Client: How does this nanobody sit on its target, an NAD(P)H-binding protein from Cyanophyceae?

Target sequence: MSIPCHVLVTGATGRTGSIVVQKLQQRPEQFTVRGFARSEQKVQDLFGTTDGFYFGDIRDSQSLEGAIAGCDALVILT

Starting nanobody: EVQLVESGGGVVQPGGSLRLSCVASRIPFDYSIMAWYRQTPGNQRDWLATILSIGTANYADSVKGRFTVSRDNAKNTVYLQMNSLRPEDTALYYCRDFYSSYWGQGTLVTVSS

The two are predicted to dock like this:
């Protein structure tokens, strides 16, 4: 079974969040990265793909619940 | 205060090449995400390319394969290599930190016979 830690990063298109996503993505044998962000366009511009990203408002518990499911760790950025 | 100085623009024939430079000051450049944009009169600035702090780059479809962004963190500089230029690439070109609202003066590229 794969042992990578599944990490959710909220605020994934923010200044800090994008750095966290990049640093985790550089270690794919240790981490899988899931991003939570509001803007699909910013994600596409920053990362070149929307794969692995959930979109919504962090204050909407329903959208965040789907993003959290199955994650081992959370990086919450506001 | 953040300062951005774009340079390297000029007049070039279709099919030609230019290399733009952007020197940034008073930002934490090693952690920055830098981007290039262009603007024609009466239009919004169009995103062209983003380069992450680790050097990974992404491009708008309109320039993919013709433009290459690179960075030299030791010089606080971002470059845009523009090849196979077309008349529709004529615009004022800007760089900036992706998250900043600050715009420099830009550098003019004219592609004309």

Consultant: The structures and binding changes here are all computed predictions, not observations. Numbering runs sequentially along each chain, not by an antibody scheme.

In the binder's CDR3, Tyr99 lies against target Thr13, Gly14 and Arg15, Asp97 forms a salt bridge with that arginine, and Phe98 rests on target Asp45 and Leu46. Binder Ile33, Trp47, Thr50 and Asn58 also gather around those last two residues. In CDR2, Leu52, Ser53 and Ile54 meet the target helix bearing Gln22 and Gln26.

Client: The first step is Tyr31Ile/Tyr99Leu. What does it do?

Consultant: Tyr31, in CDR1, grazes target Ile19, while Tyr99 hydrogen-bonds to target Ser18 and the Thr13 and Gly14 backbone. The variant is predicted to bind worse. It has no reliable pose, though losing the aromatic ring at 99 is a plausible cost.

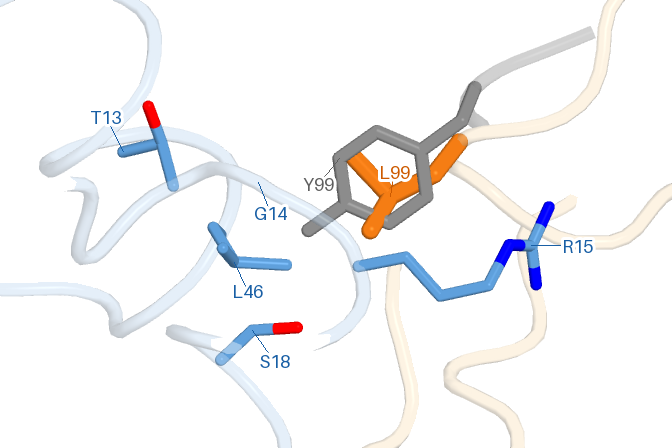
Tyr99Leu is shown near target Thr13, Gly14 and Arg15, with the old side chain gray, the new one orange and target residues blue. Dashes in these pictures mark polar contacts in a single prediction; a bond that most other predictions lack is treated as absent in the text.

Client: And Leu52Asn/Tyr99Phe?

Consultant: Leu52 sits against target Gln22 and Leu46, and Tyr99 supplies those hydrogen bonds. The pair is expected to reduce affinity. Position 52 turns polar and 99 loses its hydroxyl, but without a dependable pose neither can be singled out.

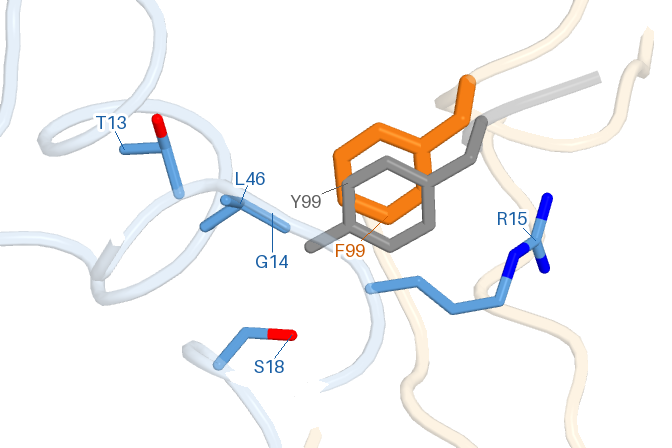
Tyr99Phe appears beside target Gly14, Arg15 and Ser18.

Client: What about Leu52Glu/Ser53His?

Consultant: Both old residues touch target Gln22, the serine through a hydrogen bond. Replacing them is predicted to be damaging. The new contacts are uncertain; partly burying a charge where leucine sat may be costly.

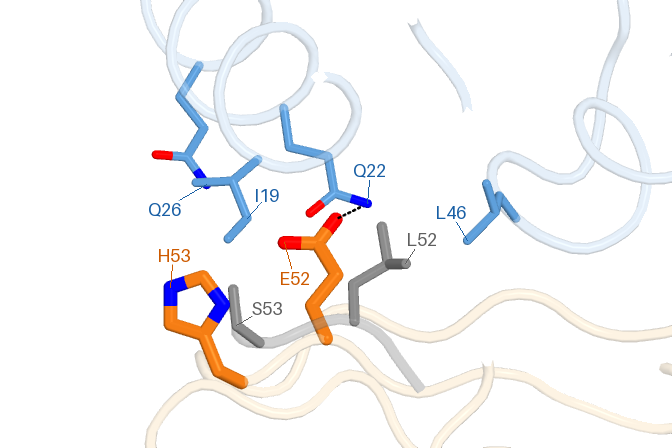
Leu52Glu/Ser53His is drawn with target Gln22, Gln26 and Leu46.

Client: How does Ile33Gln/Tyr99Arg fare?

Consultant: Ile33, in CDR1, contacts target Leu46, and Tyr99 lies along target Arg15. This design is predicted to bind worse and has no convincing placement. Glutamine may weaken a hydrophobic contact, and arginine could repel the target's own arginine.

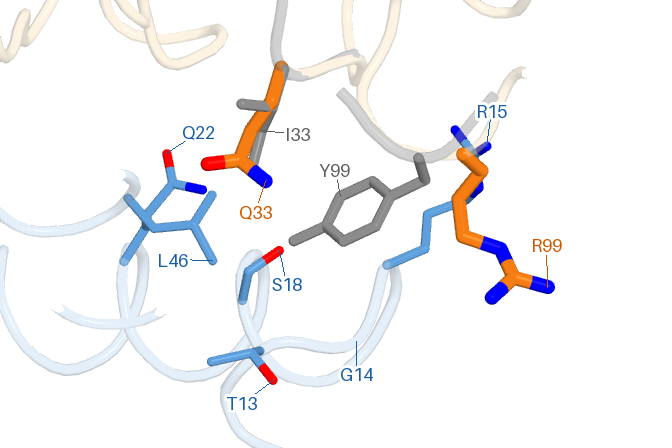
Ile33Gln/Tyr99Arg is overlaid on the earlier pose near target Arg15 and Leu46.

Client: And Ile54Val/Tyr99Asn?

Consultant: Ile54 leans on target Gln26, and Tyr99 covers the target's Gly14 loop. The step is expected to reduce affinity. No clear pose emerges, but both replacements are smaller and may cover less surface.

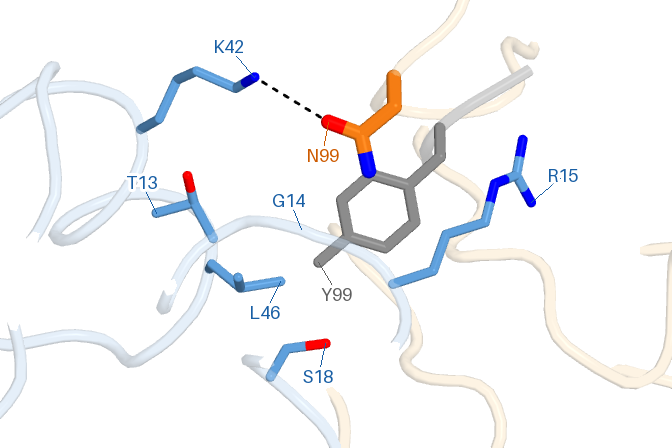
Tyr99Asn is shown by target Thr13, Gly14 and Ser18.

Client: What follows from Leu52Asn/Phe98Leu?

Consultant: Both originals touch target Leu46, with Leu52 also reaching target Gln22 and Phe98 target Asp45. The combination is predicted to be damaging. Thinner packing around that target leucine is a possible reason, though the geometry is unresolved.

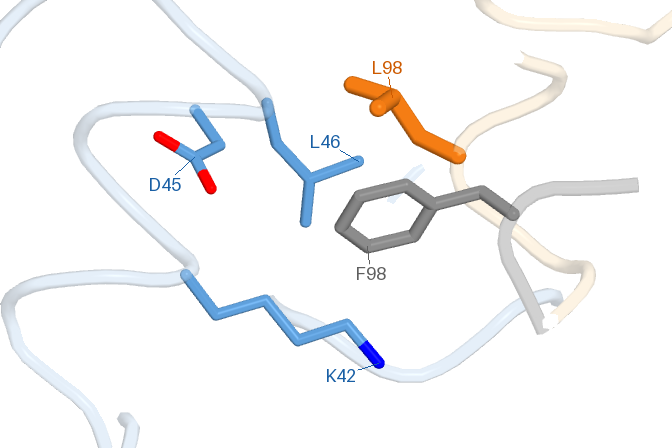
Phe98Leu appears with target Lys42, Asp45 and Leu46.

Client: How about Tyr31Trp/Asn58Val?

Consultant: Tyr31 brushes target Ile19, while Asn58, in CDR2, bonds to the target's Leu46 backbone and touches its Gly48. These substitutions are predicted to be tolerated, without gain, so the start remains the working design. Trp31 skims target Lys23, and Val58 rests against target Phe47 and Gly48, perhaps offsetting the lost hydrogen bond with packing.

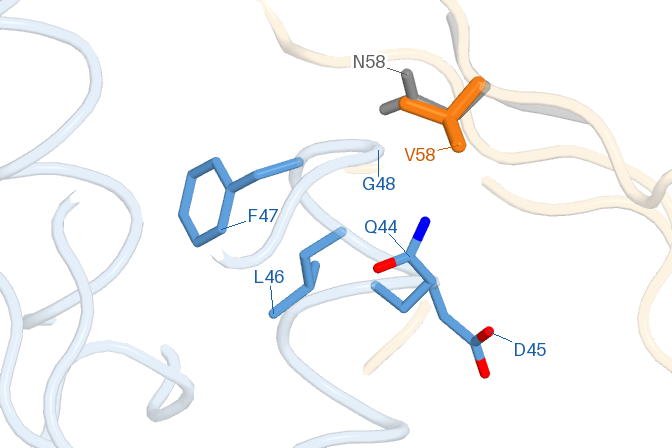
Asn58Val is drawn beside target Leu46, Phe47 and Gly48.

Client: And Leu52Ile/Tyr99Ser?

Consultant: Leu52 contacts target Gln22 and Leu46, and Tyr99 spans target Thr13 to Arg15. The variant is predicted to bind worse, with no trustworthy pose. Serine keeps a hydroxyl but probably cannot fill the ring's space, and isoleucine's different branching may also matter.

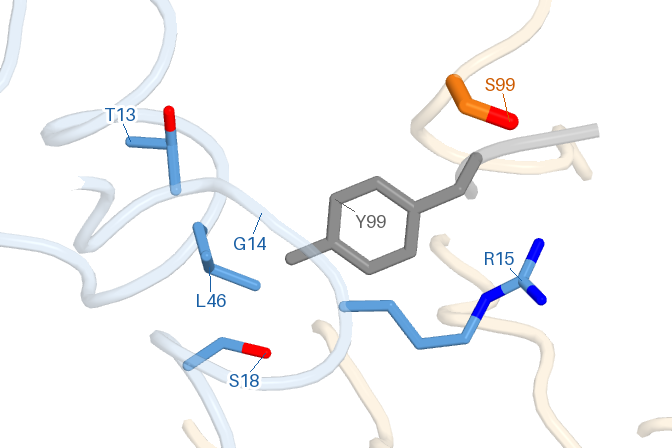
Tyr99Ser is shown near target Gly14, Arg15 and Ser18.

Client: What does Ser32Asp/Phe98Gln do?

Consultant: Ser32, in CDR1, has no steady contact, and Phe98 lies on target Asp45 and Leu46. This step is predicted to be advantageous and becomes the working design.

Asp32 forms a salt bridge with target Arg15, while Gln98 bonds to the target's Asp45 backbone and still touches its Leu46. Binder Pro28, Tyr31 and Ile33 gain packing on target Arg15, Ile19 and Phe47, respectively, although binder Trp47 loses a contact and Thr50 and Asn58 lose hydrogen bonds. Better polar pairing may explain the gain, but the credit cannot be divided.

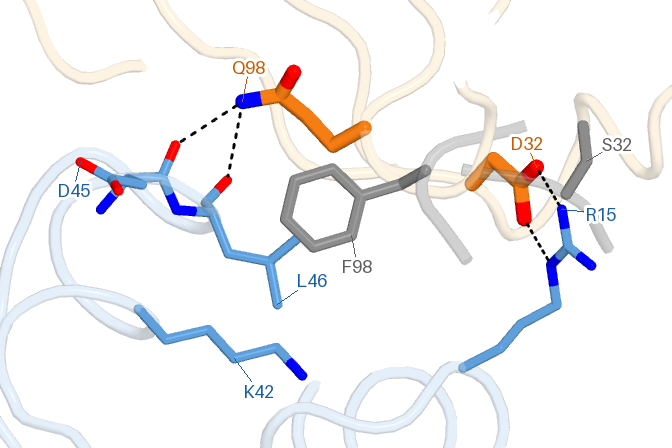
Ser32Asp/Phe98Gln appears with target Arg15, Asp45 and Leu46.

Client: From there, what about Ser53Trp/Thr56Ile?

Consultant: In CDR2, Ser53 bonds to target Gln22 through both side chain and backbone, while Thr56 has no regular partner. The variant is predicted to bind far better, and both substitutions are carried forward.

Trp53 keeps the backbone bond, and Ile56 packs against target Gln25. Binder Pro28 loses its packing, but Tyr31 now lies on target Gln22, bonds to it through its own backbone, and bonds to target Gln26. The benefit may come from seating both loops more snugly along this helix, since the tryptophan shows no new contact itself.

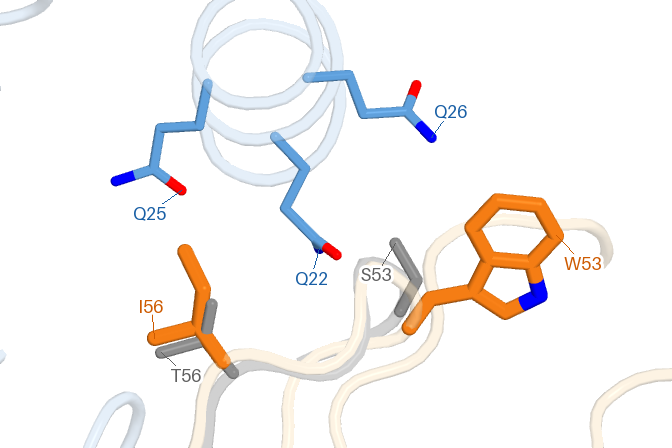
Ser53Trp/Thr56Ile is drawn with target Gln22, Gln25 and Gln26.

Client: And Tyr31Asn/Leu52Pro?

Consultant: Tyr31 now spans target Ile19, Gln22, Lys23 and Gln26, and Leu52 touches target Gln22. The pair is expected to reduce affinity sharply, leaving no reliable pose. Asparagine probably covers too little of the helix, and proline may distort CDR2.

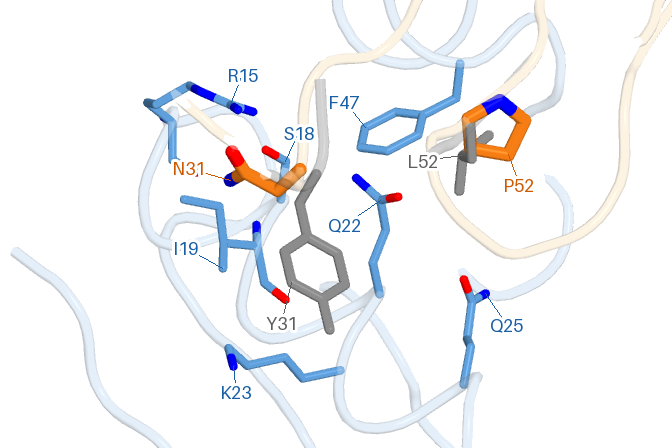
Tyr31Asn/Leu52Pro is overlaid on the earlier pose by target Ile19, Gln22 and Lys23.

Client: How does Asp30Arg/Tyr31Phe compare?

Consultant: Asp30 only grazes target Arg15 and Ile19, while Tyr31 packs along the helix and bonds to target Gln26. The step is predicted to be severely damaging. Its contacts are uncertain, so either the missing hydroxyl or a positive charge near target Arg15 could be responsible.

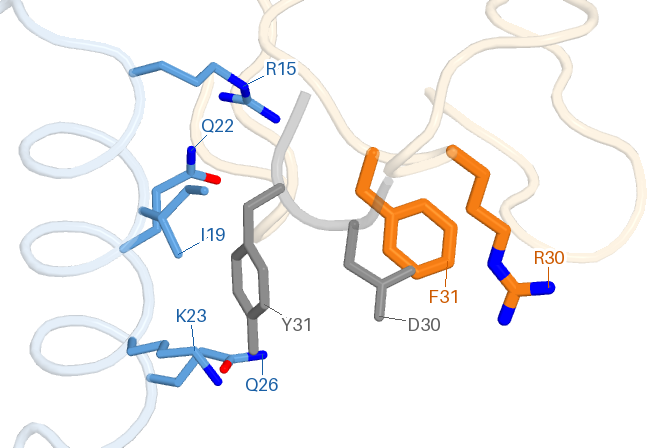
Asp30Arg/Tyr31Phe is superimposed on the earlier pose near target Arg15, Gln22 and Gln26.

Client: What about Pro28Asn/Ile56Val?

Consultant: Pro28, in CDR1, brushes target Arg15, and Ile56 meets target Gln25. The changes are predicted to be tolerated, leaving binding about level, and are not kept. Neither new residue holds a steady contact, but binder Ile54 gains a backbone bond to target Gln22. The packing at 56 therefore seems dispensable or replaceable.

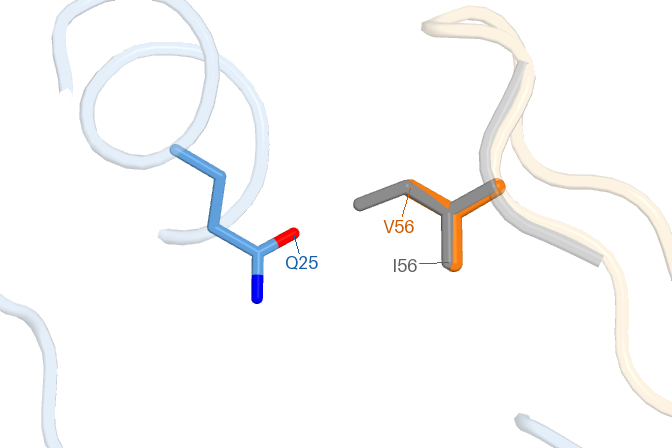
Ile56Val is shown beside target Gln25.

Client: And Tyr31Lys/Tyr99Glu?

Consultant: Tyr31 covers the target's Gln22 helix; Tyr99 contacts its Thr13, Gly14, Arg15, Ser18 and Leu46. This variant is predicted to bind far worse, with no convincing placement. Flexible, charged chains probably replace broad rings poorly, even with target Arg15 available to attract glutamate.

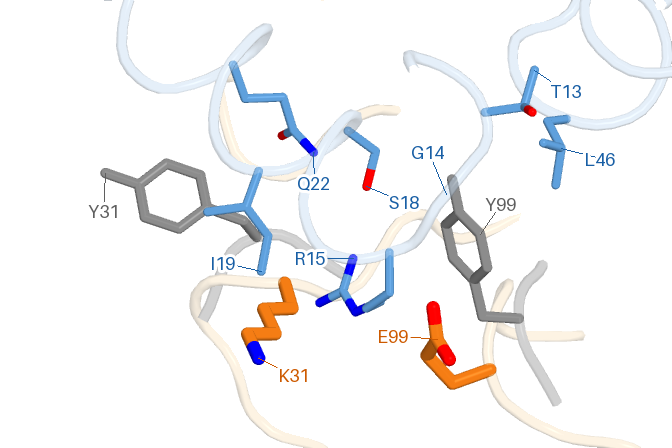
Tyr31Lys/Tyr99Glu is overlaid on the earlier pose with target Arg15, Ile19 and Gln22.

Client: What happens with Leu52Gly/Tyr99Asp?

Consultant: Leu52 rests on target Gln22, and Tyr99 occupies the site between target Gly14 and Leu46. The substitutions are expected to reduce affinity greatly. The pose is unresolved, but glycine removes a side chain and aspartate is short and charged, so both sites may lose packing.

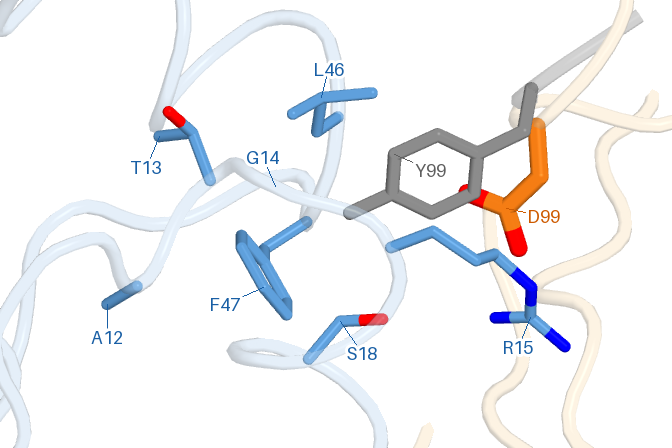
Tyr99Asp is placed on the earlier pose near target Gly14, Arg15 and Leu46.

Client: And Asp32Glu/Leu52Gly?

Consultant: Asp32 by now only skims target Arg15 and Gln22, while Leu52 packs against the latter. The pair is predicted to be highly damaging, again without a dependable pose. Losing leucine is the common suspect, though the longer acid may contribute.

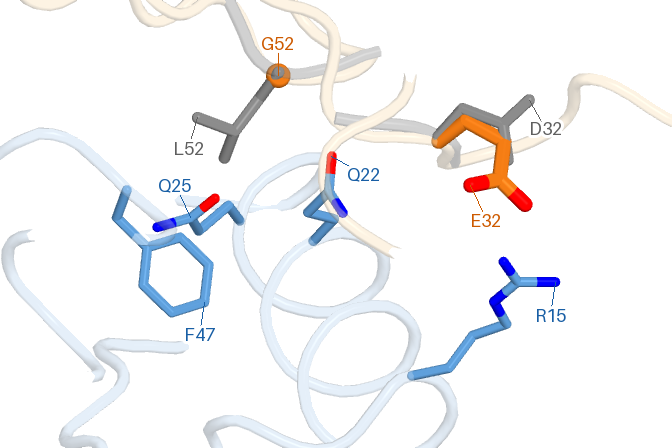
Asp32Glu/Leu52Gly appears with target Arg15, Gln22 and Phe47.

Client: How about Leu52Trp/Ile56Val?

Consultant: The old residues contact target Gln22 and Gln25, respectively. The design is predicted to bind much worse. Trp52 reaches target Ser18, Gln22 and Phe47 and bonds to the Leu46 backbone, while Val56 grazes target Gln22 and Gln26.

The pose shifts: binder Tyr37 and Trp47 gain bonds to target Asp45, but Tyr31 loses its hold on target Ile19 and Gln22. Since Ile56Val is tolerated in another pairing, tryptophan's bulk is the likelier cause. A residue can gain contacts while displacing its neighbors.

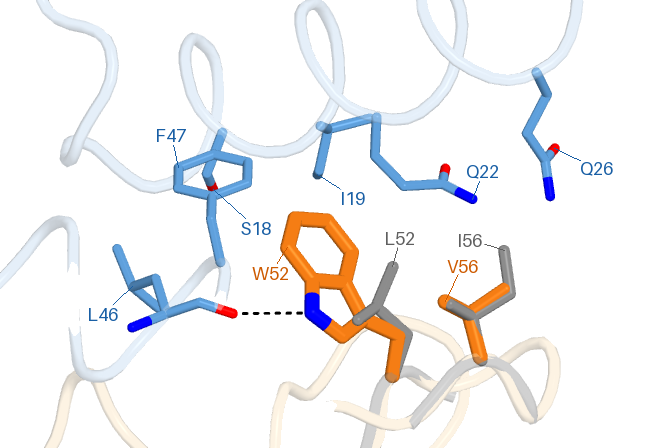
Leu52Trp/Ile56Val is shown near target Ser18, Gln22 and Phe47, with the old binder overlaid on the new pose.

Client: What does Phe29Asn/Tyr99Phe do?

Consultant: Phe29, in CDR1, lightly touches target Arg15, and Tyr99 still bonds to target Thr13, Gly14 and Ser18. The step is expected to enhance affinity and becomes the working design.

Asn29 remains marginal. Phe99 gives up those bonds but stays against target Gly14, Arg15, Ser18 and Leu46, and binder Ile33 regains target Leu46. The ring thus seems to matter more than its hydroxyl, whose bonds may hardly repay the loss of water. Neither substitution is isolated, but the result points to Leu52Asn, or the different background, as the trouble in Leu52Asn/Tyr99Phe.

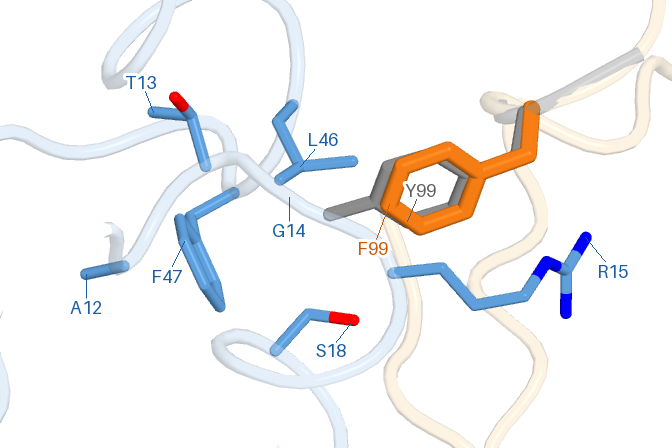
Tyr99Phe is drawn among target Gly14, Arg15, Ser18 and Leu46.

Client: Which design is best overall?

Consultant: The one carrying Phe29Asn/Ser32Asp/Ser53Trp/Thr56Ile/Phe98Gln/Tyr99Phe. It is predicted to bind far better than the start, with moderate confidence in the modelled interface.

Final sequence: EVQLVESGGGVVQPGGSLRLSCVASRIPNDYDIMAWYRQTPGNQRDWLATILWIGIANYADSVKGRFTVSRDNAKNTVYLQMNSLRPEDTALYYCRDQFSSYWGQGTLVTVSS

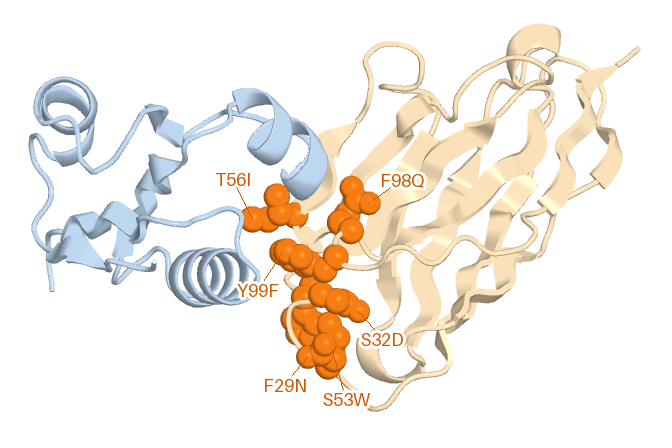
The whole final complex shows the target in pale blue and the binder in pale orange, with side chains that differ from the start as orange spheres.

Client: So what does this target want from a binder?

Consultant: The predictions favor broad coverage of the target's Gln22 helix, with tyrosine at binder position 31 providing packing and hydrogen bonds, and medium-sized hydrophobic residues, Leu52 and Ile54, alongside. Trp53 and Ile56 are favored as a pair, though 56 appears to accept valine.

At binder position 99 they favor an aromatic ring against target Gly14 and Arg15, with no need for a hydroxyl. Around target Asp45 to Gly48, they favor hydrophobic packing from binder Ile33, supported by Trp47 and Thr50, and amides at 58 and 98 that bond to the target backbone. Gln98 is favored together with Asp32.

They argue against small, aliphatic or charged residues at 99, against giving up Tyr31 once it lies along the helix, and against shrinking, enlarging or adding polarity to Leu52. Each of those cautions rests on paired substitutions.